# A nanobody interface on a bacterial DUF86 protein

The target is a bacterial DUF86 domain-containing protein. Its site is a largely helical surface where hydrophobic side chains lie among charged and polar ones.

Target sequence: MLDKERIQERLKTILRERSLLTDFVGISFEEFNNDKNIHEYYGTLHHLQIALQAVLDISQHITSQLLLGRYKKNREVFPLLAKKKIITKEISNKMEKAIGARNIFVHQYEDVDPKEIYNIIQNNLSDFDEFVSQIDKFLQRSS

The binder is a nanobody (VHH) of 113 residues.

Starting sequence: DVQLQASGGGSVQAGGSLRLSCVASQNISGFFLLGWYRQVPGSQRERVALINFGITDYAGSVEGRFTISRDNAKNSIYLQMNNLKPEDSAVYYCRAIPQSSYWGQGTQVTVSS

Folding the sequences together gives this model.
Amino acid sequence: MLDKERIQERLKTILRERSLLTDFVGISFEEFNNDKNIHEYYGTLHHLQIALQAVLDISQHITSQLLLGRYKKNREVFPLLAKKKIITKEISNKMEKAIGARNIFVHQYEDVDPKEIYNIIQNNLSDFDEFVSQIDKFLQRSS
Amino acid sequence: DVQLQASGGGSVQAGGSLRLSCVASQNISGFFLLGWYRQVPGSQRERVALINFGITDYAGSVEGRFTISRDNAKNSIYLQMNNLKPEDSAVYYCRAIPQSSYWGQGTQVTVSS
């Protein structure tokens, strides 16, 4: 049985954490990658990691409670959600890619390319918003 | 860029209520994330409330007192502020997220004790 309260708290977490990244939209890469802003840079990695973990937690919970299938890698949960039309294939593909990138954050902090983080912040934050919207719509129909 | 214009500020005594409005230059039905922010002179701008269609999030200091809503037919978002405190005094801004660095003039809210 879906724990709707748990899912809703994770959806709020996604919005809050991704909104904190909005402060970096529109700044230059030179400003973003400036050594005097190093604490802010690591903050962006942290916020992105929390948002992506919440996306993953929601997706795993739904997959497990609704018996949508088995998977080996965490990112494989998203095609299962898309097959059941809980999220679109487009959002599934975007989240698979984002979760793959997250594994690099966890294991190889020094190997993270600041340009890739910058590009995610400038161009991909709306993917979180669409995921939240699609999960919320799914919850409304499941009541 | 979409332009958003905030209004509805004013002076009110503590415990009072105000309703802020923000009108967009274009249809907001396609905006996945909208928000209200506030700033006291000399401080950084802080998040007050976010709305993603049906999901909302609030700063802890305003939770239970403020309500964000959207009306797509009027291209507007609102902030209902109840049980106002002097600490809520600030310039309030609305934003479609992500937005350019433009914040506009905002609307002043002043709460007297």
């Amino acid at each position: 049985m879906l724990d709707k309260e748990r899912i809703q708290e994770r959806l709020k977490t996604i919005l809050r954490e991704r909104s904190l990244l909005t402060d970096f939209v529109g700044i230059s890469f030179e400003e973003f990658n400036n050594d005097k802003n190093i604490h802010e840079y690591y903050g962006t990695l942290h916020h992105l990691q929390i948002a992506l973990q919440a996306v993953l937690d929601i997706s795993q919970h739904i997959t497990s409670q609704l018996l949508l299938g088995r998977y080996k890698k965490n990112r494989e949960v998203f095609p299962l959600l898309a097959k059941k039309k809980i999220i679109t294939k487009e959002i599934s593909n975007k989240m698979e890619k984002a979760i793959g990138a997250r594994n690099i954050f966890v294991h190889q902090y020094e190997d993270v390319d600041p340009k890739e983080i910058y590009n995610i912040i400038q161009n991909n934050l709306s993917d979180f918003d669409e995921f939240v919207s699609q999960i919320d719509k799914f919850l409304q129909r499941s009541s | 860029d979409v332009q958003l214009q905030a209004s509805g500020g004013g002076s009110v005594q503590a415990g009072g209520s105000l309703r802020l409005s923000c009108v967009a230059s274009q249809n907001i039905s396609g905006f996945f994330l909208l928000g209200w922010y506030r700033q006291v002179p000399g401080s950084q701008r802080e998040r007050v409330a976010l709305i993603n269609f049906g999901i909302t999030d609030y700063a802890g200091s305003v939770e239970g007192r403020f309500t964000i809503s959207r009306d797509n037919a009027k291209n507007s978002i609102y902030l209902q502020m109840n049980n106002l405190k002097p600490e809520d005094s600030a310039v309030y801004y609305c934003r479609a997220i992500p937005q350019s660095s433009y914040w506009g003039q905002g609307t002043q809210v002043t709460v007297s004790s």

Numbering runs sequentially along each chain and follows no antibody scheme. All structures, and all judgments that a change strengthens, weakens or preserves binding, are computed rather than measured.

In the starting model, binder Leu33 in CDR1 and Leu50, Asn52 and Ile55 in CDR2 gather around target Leu15. Binder Phe32 rests on target Asp129, Glu130 and Ser133, and binder Ile97 on target Thr22. Salt bridges join binder Asp57 to target Arg16 and binder Arg95 to target Asp23. Each round makes one substitution in the current lead, the best design so far.

## CDR3 and the charged contacts

Round 1 tests Pro98→Thr in CDR3, and the variant's predicted engagement with the target intensifies greatly over the starting design. Proline only grazes target Arg18, Thr22 and Val25, whereas Thr98 makes a backbone hydrogen bond to Arg18. Neighbouring binder Gln99 gains hydrogen bonds to the backbone of target Ile121 and Gln122 and packs against Gln122, although binder Leu50 leaves target Ser19. Removing proline's ring probably lets the loop settle more closely. Thr98 is carried forward.

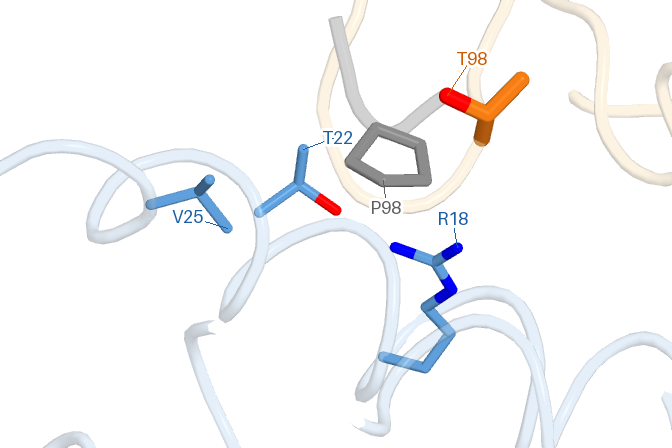
Pro98→Thr, with the old side chain in gray, the new one in orange and target Arg18, Thr22 and Val25 in blue. Each close-up shows one of several predicted models, with close polar atoms joined by dashes; some don't hold up in repeat predictions, and the text doesn't count them.

In round 2, with Arg95→Ile in CDR3, the binder is predicted to underperform the current lead. The salt bridge to target Asp23 disappears, and the shorter, uncharged isoleucine finds no lasting partner. A new contact between binder Asn52 and target Ser133 apparently does not compensate, so Arg95 stays.

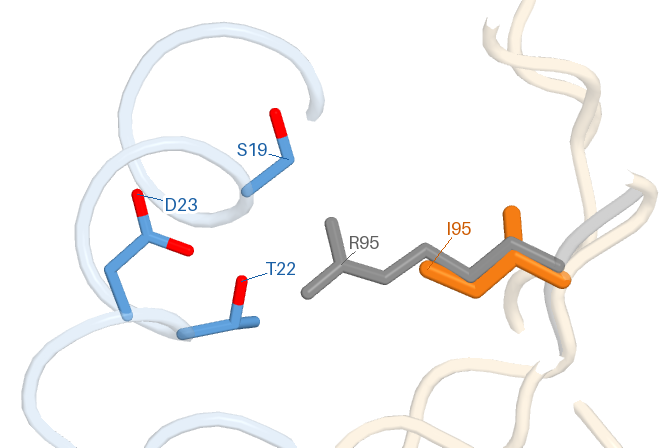
Arg95→Ile beside target Ser19, Thr22 and Asp23.

Under Asp57→Ser in CDR2, round 3, computed affinity falls sharply. Aspartate forms a salt bridge with target Arg16, while serine scarcely reaches that residue or target Lys12. Binder Gln99 also loses its packing against target Leu125. Serine seems too small to offer anything in place of the lost pairing, and Asp57 is retained.

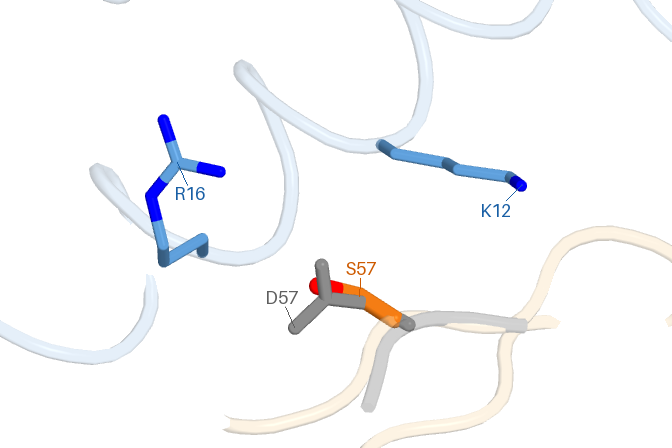
Asp57→Ser with target Lys12 and Arg16.

## Around target Asp129 and along CDR3

For this binder, round 4's Asn52→Gln in CDR2 is predicted to be binding-neutral. Asparagine lies against target Leu15 and Val132 and hydrogen-bonds to the backbone of Asp129. Glutamine gives up Val132 but keeps Leu15 and a hydrogen bond to Asp129, while binder Phe31 replaces Phe32 against target Asp129 and Glu130. The longer amide appears to do much the same job, and the lead keeps Asn52.

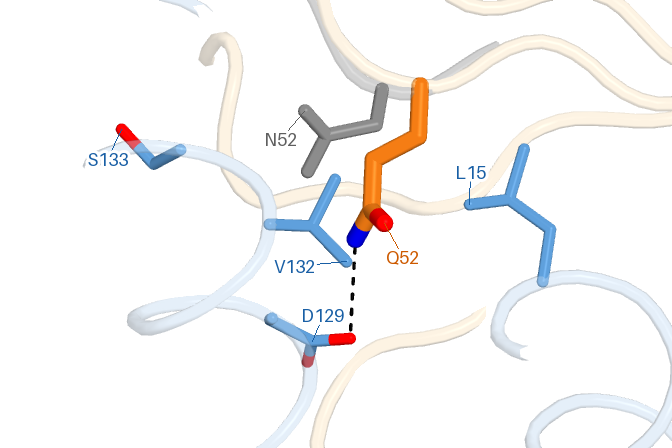
Asn52→Gln among target Leu15, Asp129, Val132 and Ser133.

Round 5 brings Leu33→Phe in CDR1, and modelled engagement fades markedly. Phenylalanine retains leucine's contacts with target Leu15, Arg18 and Asp129 and adds Ser19, while binder Phe53 reaches target Lys137. However, binder Ile55 comes off target Leu15, and binder Gln99 stops packing against target Leu125. The larger ring may gain its own contacts by displacing the rest of the interface. Leu33 stays.

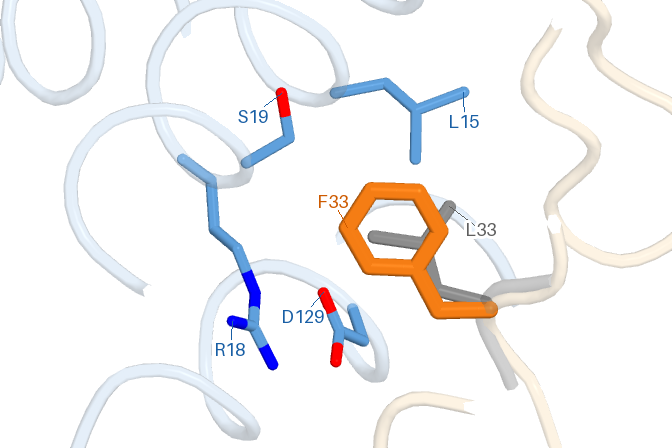
Leu33→Phe with target Leu15, Arg18, Ser19 and Asp129.

With Ser100→Thr in CDR3, the round 6 binder is expected to match the current lead. Both side chains merely brush target Thr22 and Val25, so the added methyl group seems to have little to act on. The substitution is not kept.

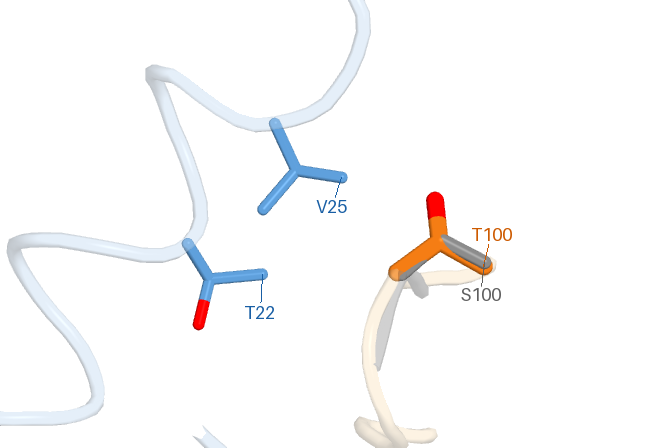
Ser100→Thr near target Thr22 and Val25.

In round 7, under Gln99→Tyr in CDR3, predicted affinity drops steeply. Glutamine hydrogen-bonds to the backbone of target Ile121, Gln122, Asn124, Leu125 and Ser126, and nestles against Gln122, Asn123 and Leu125. Tyrosine manages only glancing contact with target Val25 and Ser126. A slim amide that both donates and accepts hydrogen bonds probably fits this stretch of backbone in a way a bulky ring cannot. Gln99 remains.

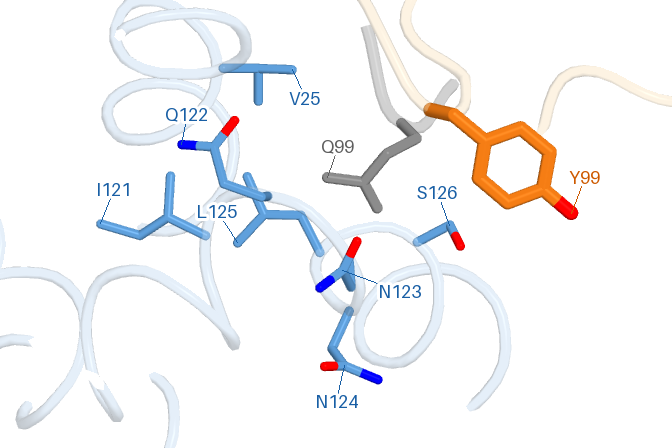
Gln99→Tyr with target Val25 and the stretch from Ile121 to Ser126.

## The patch around target Leu15

Round 8's Asn52→Met in CDR2 is predicted to hinder binding severely. The variant cannot be placed reliably on the target, so there are no new contacts to explain the result. Since glutamine is tolerated here and methionine is similar in size, a plausible cause is loss of the amide that bonds to target Asp129. Asn52 is kept.

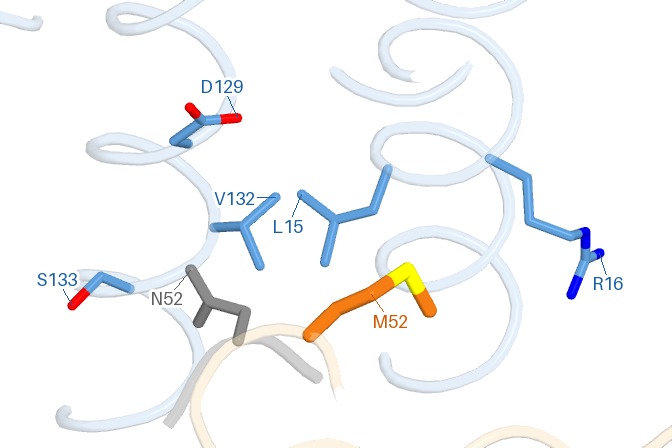
Asn52→Met with target Leu15, Arg16, Asp129, Val132 and Ser133.

Round 9 tests Leu33→Trp in CDR1, and the variant's computed engagement weakens greatly. Leucine fits against target Leu15, Arg18 and Asp129, but with tryptophan no trustworthy arrangement of the complex emerges. Taken with the phenylalanine result, this suggests too little room for an aromatic ring. The lead is unchanged.

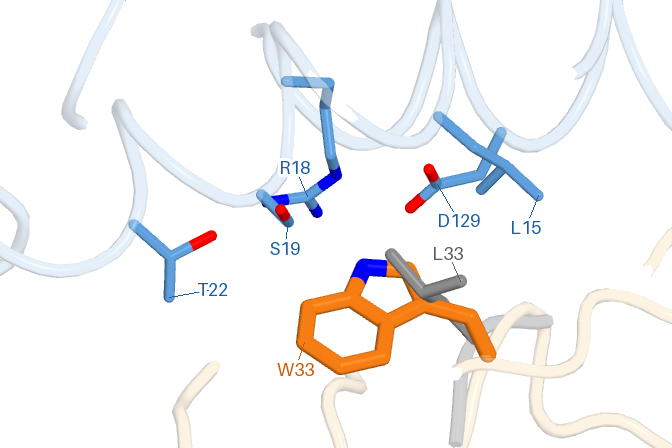
Leu33→Trp with target Leu15, Arg18, Ser19, Thr22 and Asp129.

With Ile55→Gln in CDR2, the round 10 binder is predicted to fall far short of the current lead. In the lead, isoleucine touches target Leu11, Lys12, Leu15, Val132 and Asp136. Glutamine packs only against Leu11 and Val132, though it hydrogen-bonds to Asp136 and binder Thr56 gains a backbone hydrogen bond to target Lys12. These polar gains apparently cannot replace a nonpolar cover over the hydrophobic patch, so Ile55 stays.

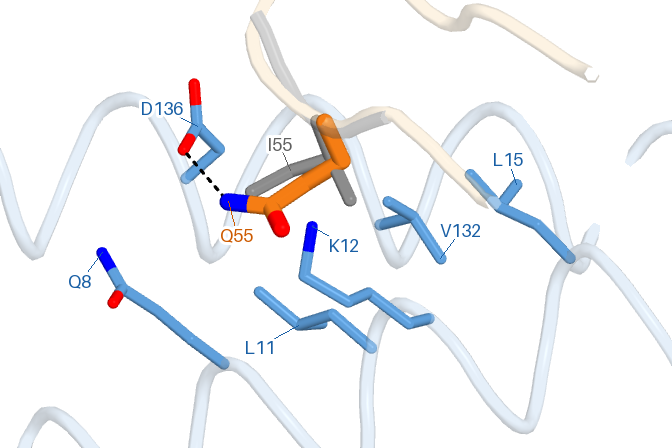
Ile55→Gln among target Gln8, Leu11, Lys12, Leu15, Val132 and Asp136.

## The helical faces at target Thr22 and Ser133

Under Ile97→Phe in CDR3, round 11, predicted affinity goes up. Isoleucine meets only target Thr22, whereas phenylalanine spreads across Arg18, Ser19 and Thr22. Binder Leu50, Asn52 and Ser100 also gain packing against target Ser19, Ser133 and Val25, respectively. The broad ring likely covers helix surface that isoleucine leaves open. Phe97 joins Thr98 in the current lead.

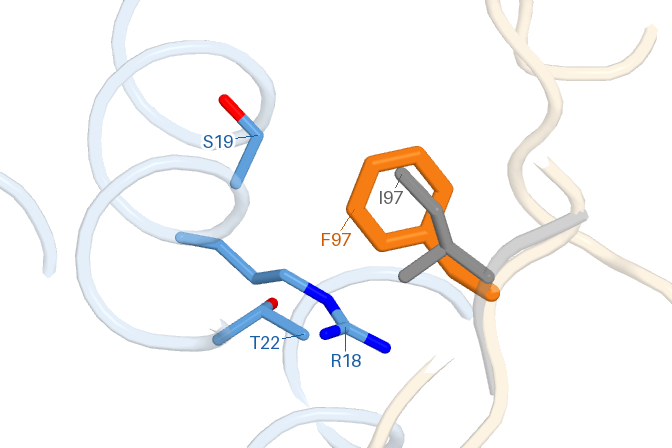
Ile97→Phe beside target Arg18, Ser19 and Thr22.

For this binder, round 12's Gly54→Ser in CDR2 is computed to be about neutral. Glycine hardly meets target Asp136, while serine hydrogen-bonds to it and to target Gln140. Binder Phe53 and Asp57 pick up target Ser133 and Lys12, respectively, but binder Leu33 loses target Arg18. The new hydrogen bonds may do little more than replace bonds to water. Gly54 is retained.

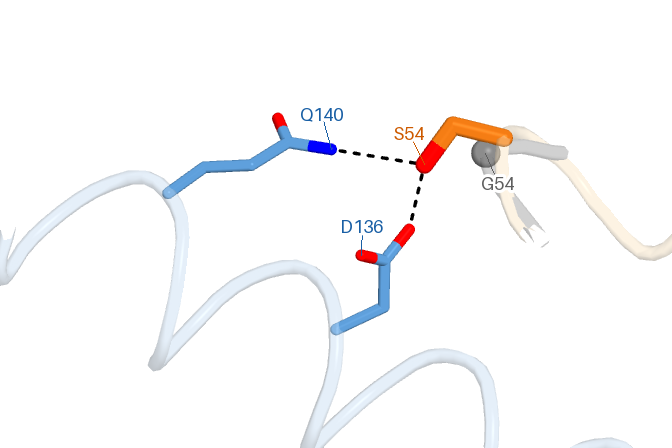
Gly54→Ser with target Asp136 and Gln140.

Round 13 tries Phe32→His in CDR1, and modelled engagement remains steady. Histidine preserves the packing against target Asp129 and Glu130 and turns the Ser133 contact into a hydrogen bond. Binder Asn52 also bonds to that serine and binder Asp57 meets target Lys12, while binder Leu33 parts from target Arg18. Either ring seems adequate on this polar surface, and Phe32 stays.

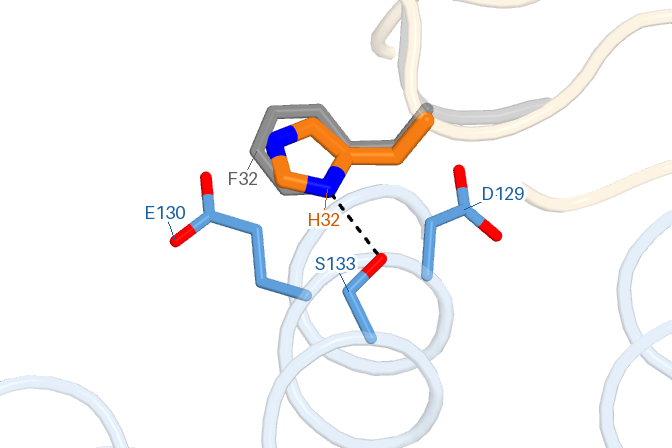
Phe32→His with target Asp129, Glu130 and Ser133.

With Phe53→Gly in CDR2, the round 14 binder is predicted to outperform the current lead. Neither residue makes much contact: phenylalanine skims target Ser133, and glycine target Asp136. Nearby, however, binder Gly54 gains a backbone hydrogen bond to Asp136, and binder Asp57 packs against target Lys12. Binder Leu33, Asn52 and Ser100 lose their respective packing against target Arg18, Ser133 and Val25. Glycine's flexibility may let CDR2 sit more comfortably, though this mix of gains and losses does not settle the cause. Gly53 is carried forward.

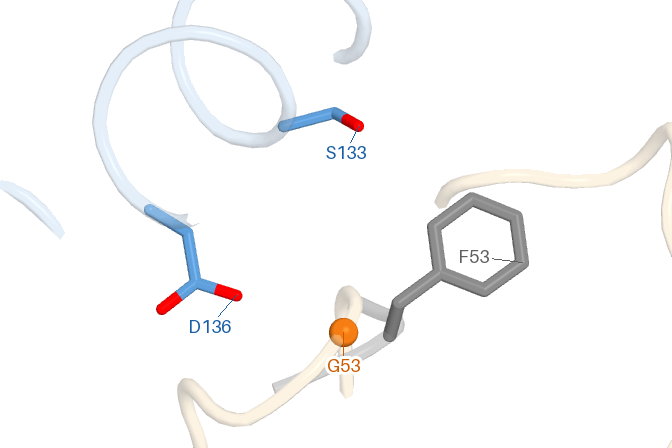
Phe53→Gly near target Ser133 and Asp136.

In round 15, under Phe32→Ser in CDR1, expected affinity holds steady. The ring's packing against target Asp129, Glu130 and Ser133 gives way to contact with Asp129 and a hydrogen bond to Glu130. A small hydroxyl side chain apparently serves this acidic surface about as well as an aromatic one. The lead keeps Phe32.

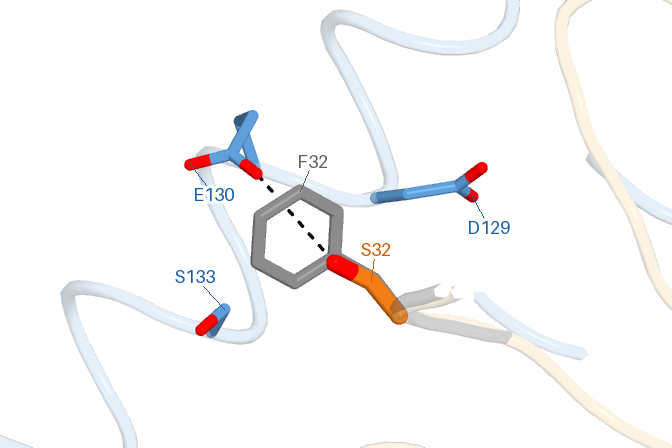
Phe32→Ser with target Asp129, Glu130 and Ser133.

## Beside target Arg16 and Arg18

Round 16's Asp57→Leu in CDR2 is predicted to leave binding about the same. Leucine gives up the salt bridge to target Arg16 and the contact with target Lys12, but lies against Arg16 instead. Binder framework residue Arg47 gains a hydrogen bond to target Ser19 as binder Leu50 leaves it, and binder Ser100 regains target Val25. Set against serine's result in an earlier lead, this suggests that packing can stand in for charge pairing here. Asp57 stays.

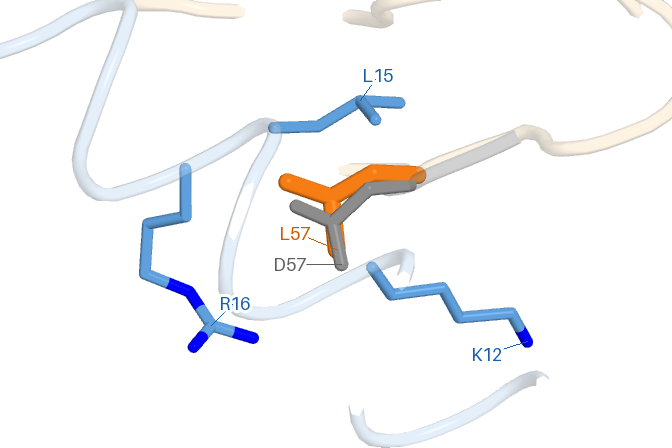
Asp57→Leu with target Lys12, Leu15 and Arg16.

Round 17 tests Phe97→Lys in CDR3, and predicted engagement fades sharply. The ring's packing across target Arg18, Ser19 and Thr22 is replaced by a positive charge near Arg18. Binder Leu50 and Asp57 also lose target Ser19 and Lys12, respectively. Repulsion and lost packing probably outweigh binder Leu33's return to Arg18 and the easing of a like-charge approach between binder Arg47 and target Arg16. Phe97 is retained.

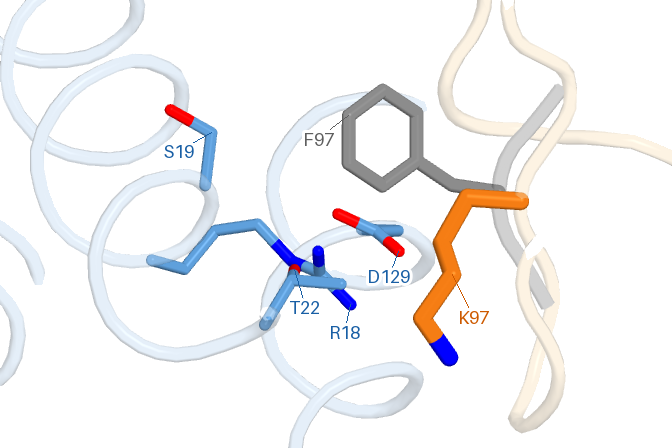
Phe97→Lys with target Arg18, Ser19, Thr22 and Asp129.

With Leu33→Arg in CDR1, the round 18 binder is predicted to underperform the current lead by a wide margin. Leucine rests on target Leu15 and Asp129, while the variant's placement is too uncertain for its contacts to be read. Arginine may be too large, as the aromatics appear to be, and its charge may sit poorly near target Leu15 and Arg18. Leu33 stays.

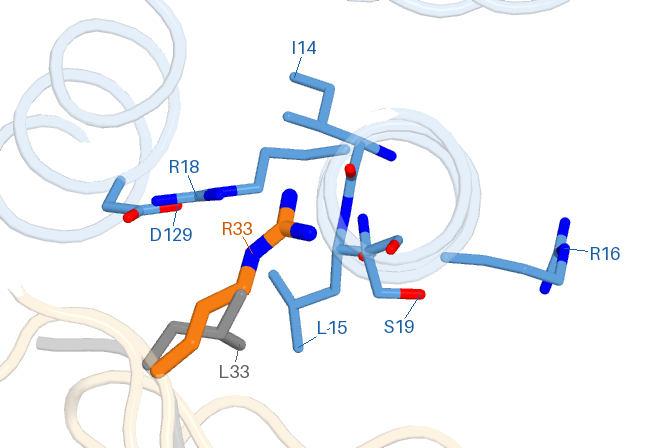
Leu33→Arg laid onto the earlier design's pose, with target Ile14, Leu15, Arg16, Arg18, Ser19 and Asp129.

## The whole interface

The best design overall is Phe53→Gly/Ile97→Phe/Pro98→Thr. It is predicted to bind far better than the starting nanobody, and its interface is modelled with confidence.

Final sequence: DVQLQASGGGSVQAGGSLRLSCVASQNISGFFLLGWYRQVPGSQRERVALINGGITDYAGSVEGRFTISRDNAKNSIYLQMNNLKPEDSAVYYCRAFTQSSYWGQGTQVTVSS

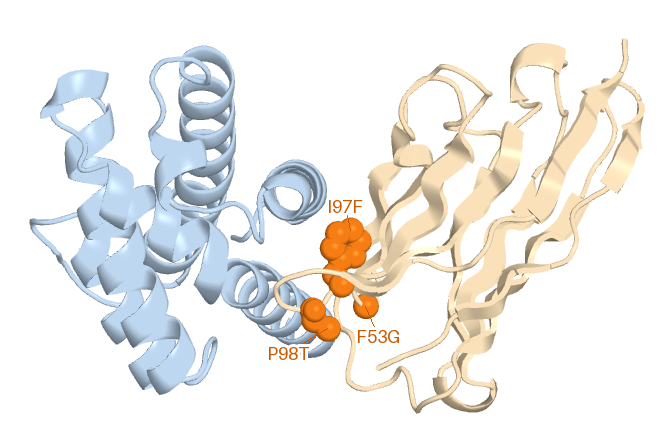
The final complex, with the target in pale blue, the binder in pale orange and the side chains that differ from the start as orange spheres.

The predictions favor a binder that covers the patch around target Leu15 with aliphatic side chains, leucine at binder position 33 and isoleucine at 55, alongside an amide at 52 that can bond to target Asp129. In CDR3 they favor Arg95 opposite target Asp23, Phe97 across target Arg18, Ser19 and Thr22, threonine over proline at 98, and Gln99 against the target backbone from Ile121 to Ser126. Glycine is preferred to phenylalanine at binder position 53. Position 57 appears to need real contact with target Arg16, through either charge or packing, while 32, 54 and 100 tolerate the substitutions tried.

The same predictions argue against aromatic rings or arginine at binder position 33, methionine at 52, glutamine at 55, serine at 57, isoleucine at 95, a positive charge at 97 and tyrosine at 99.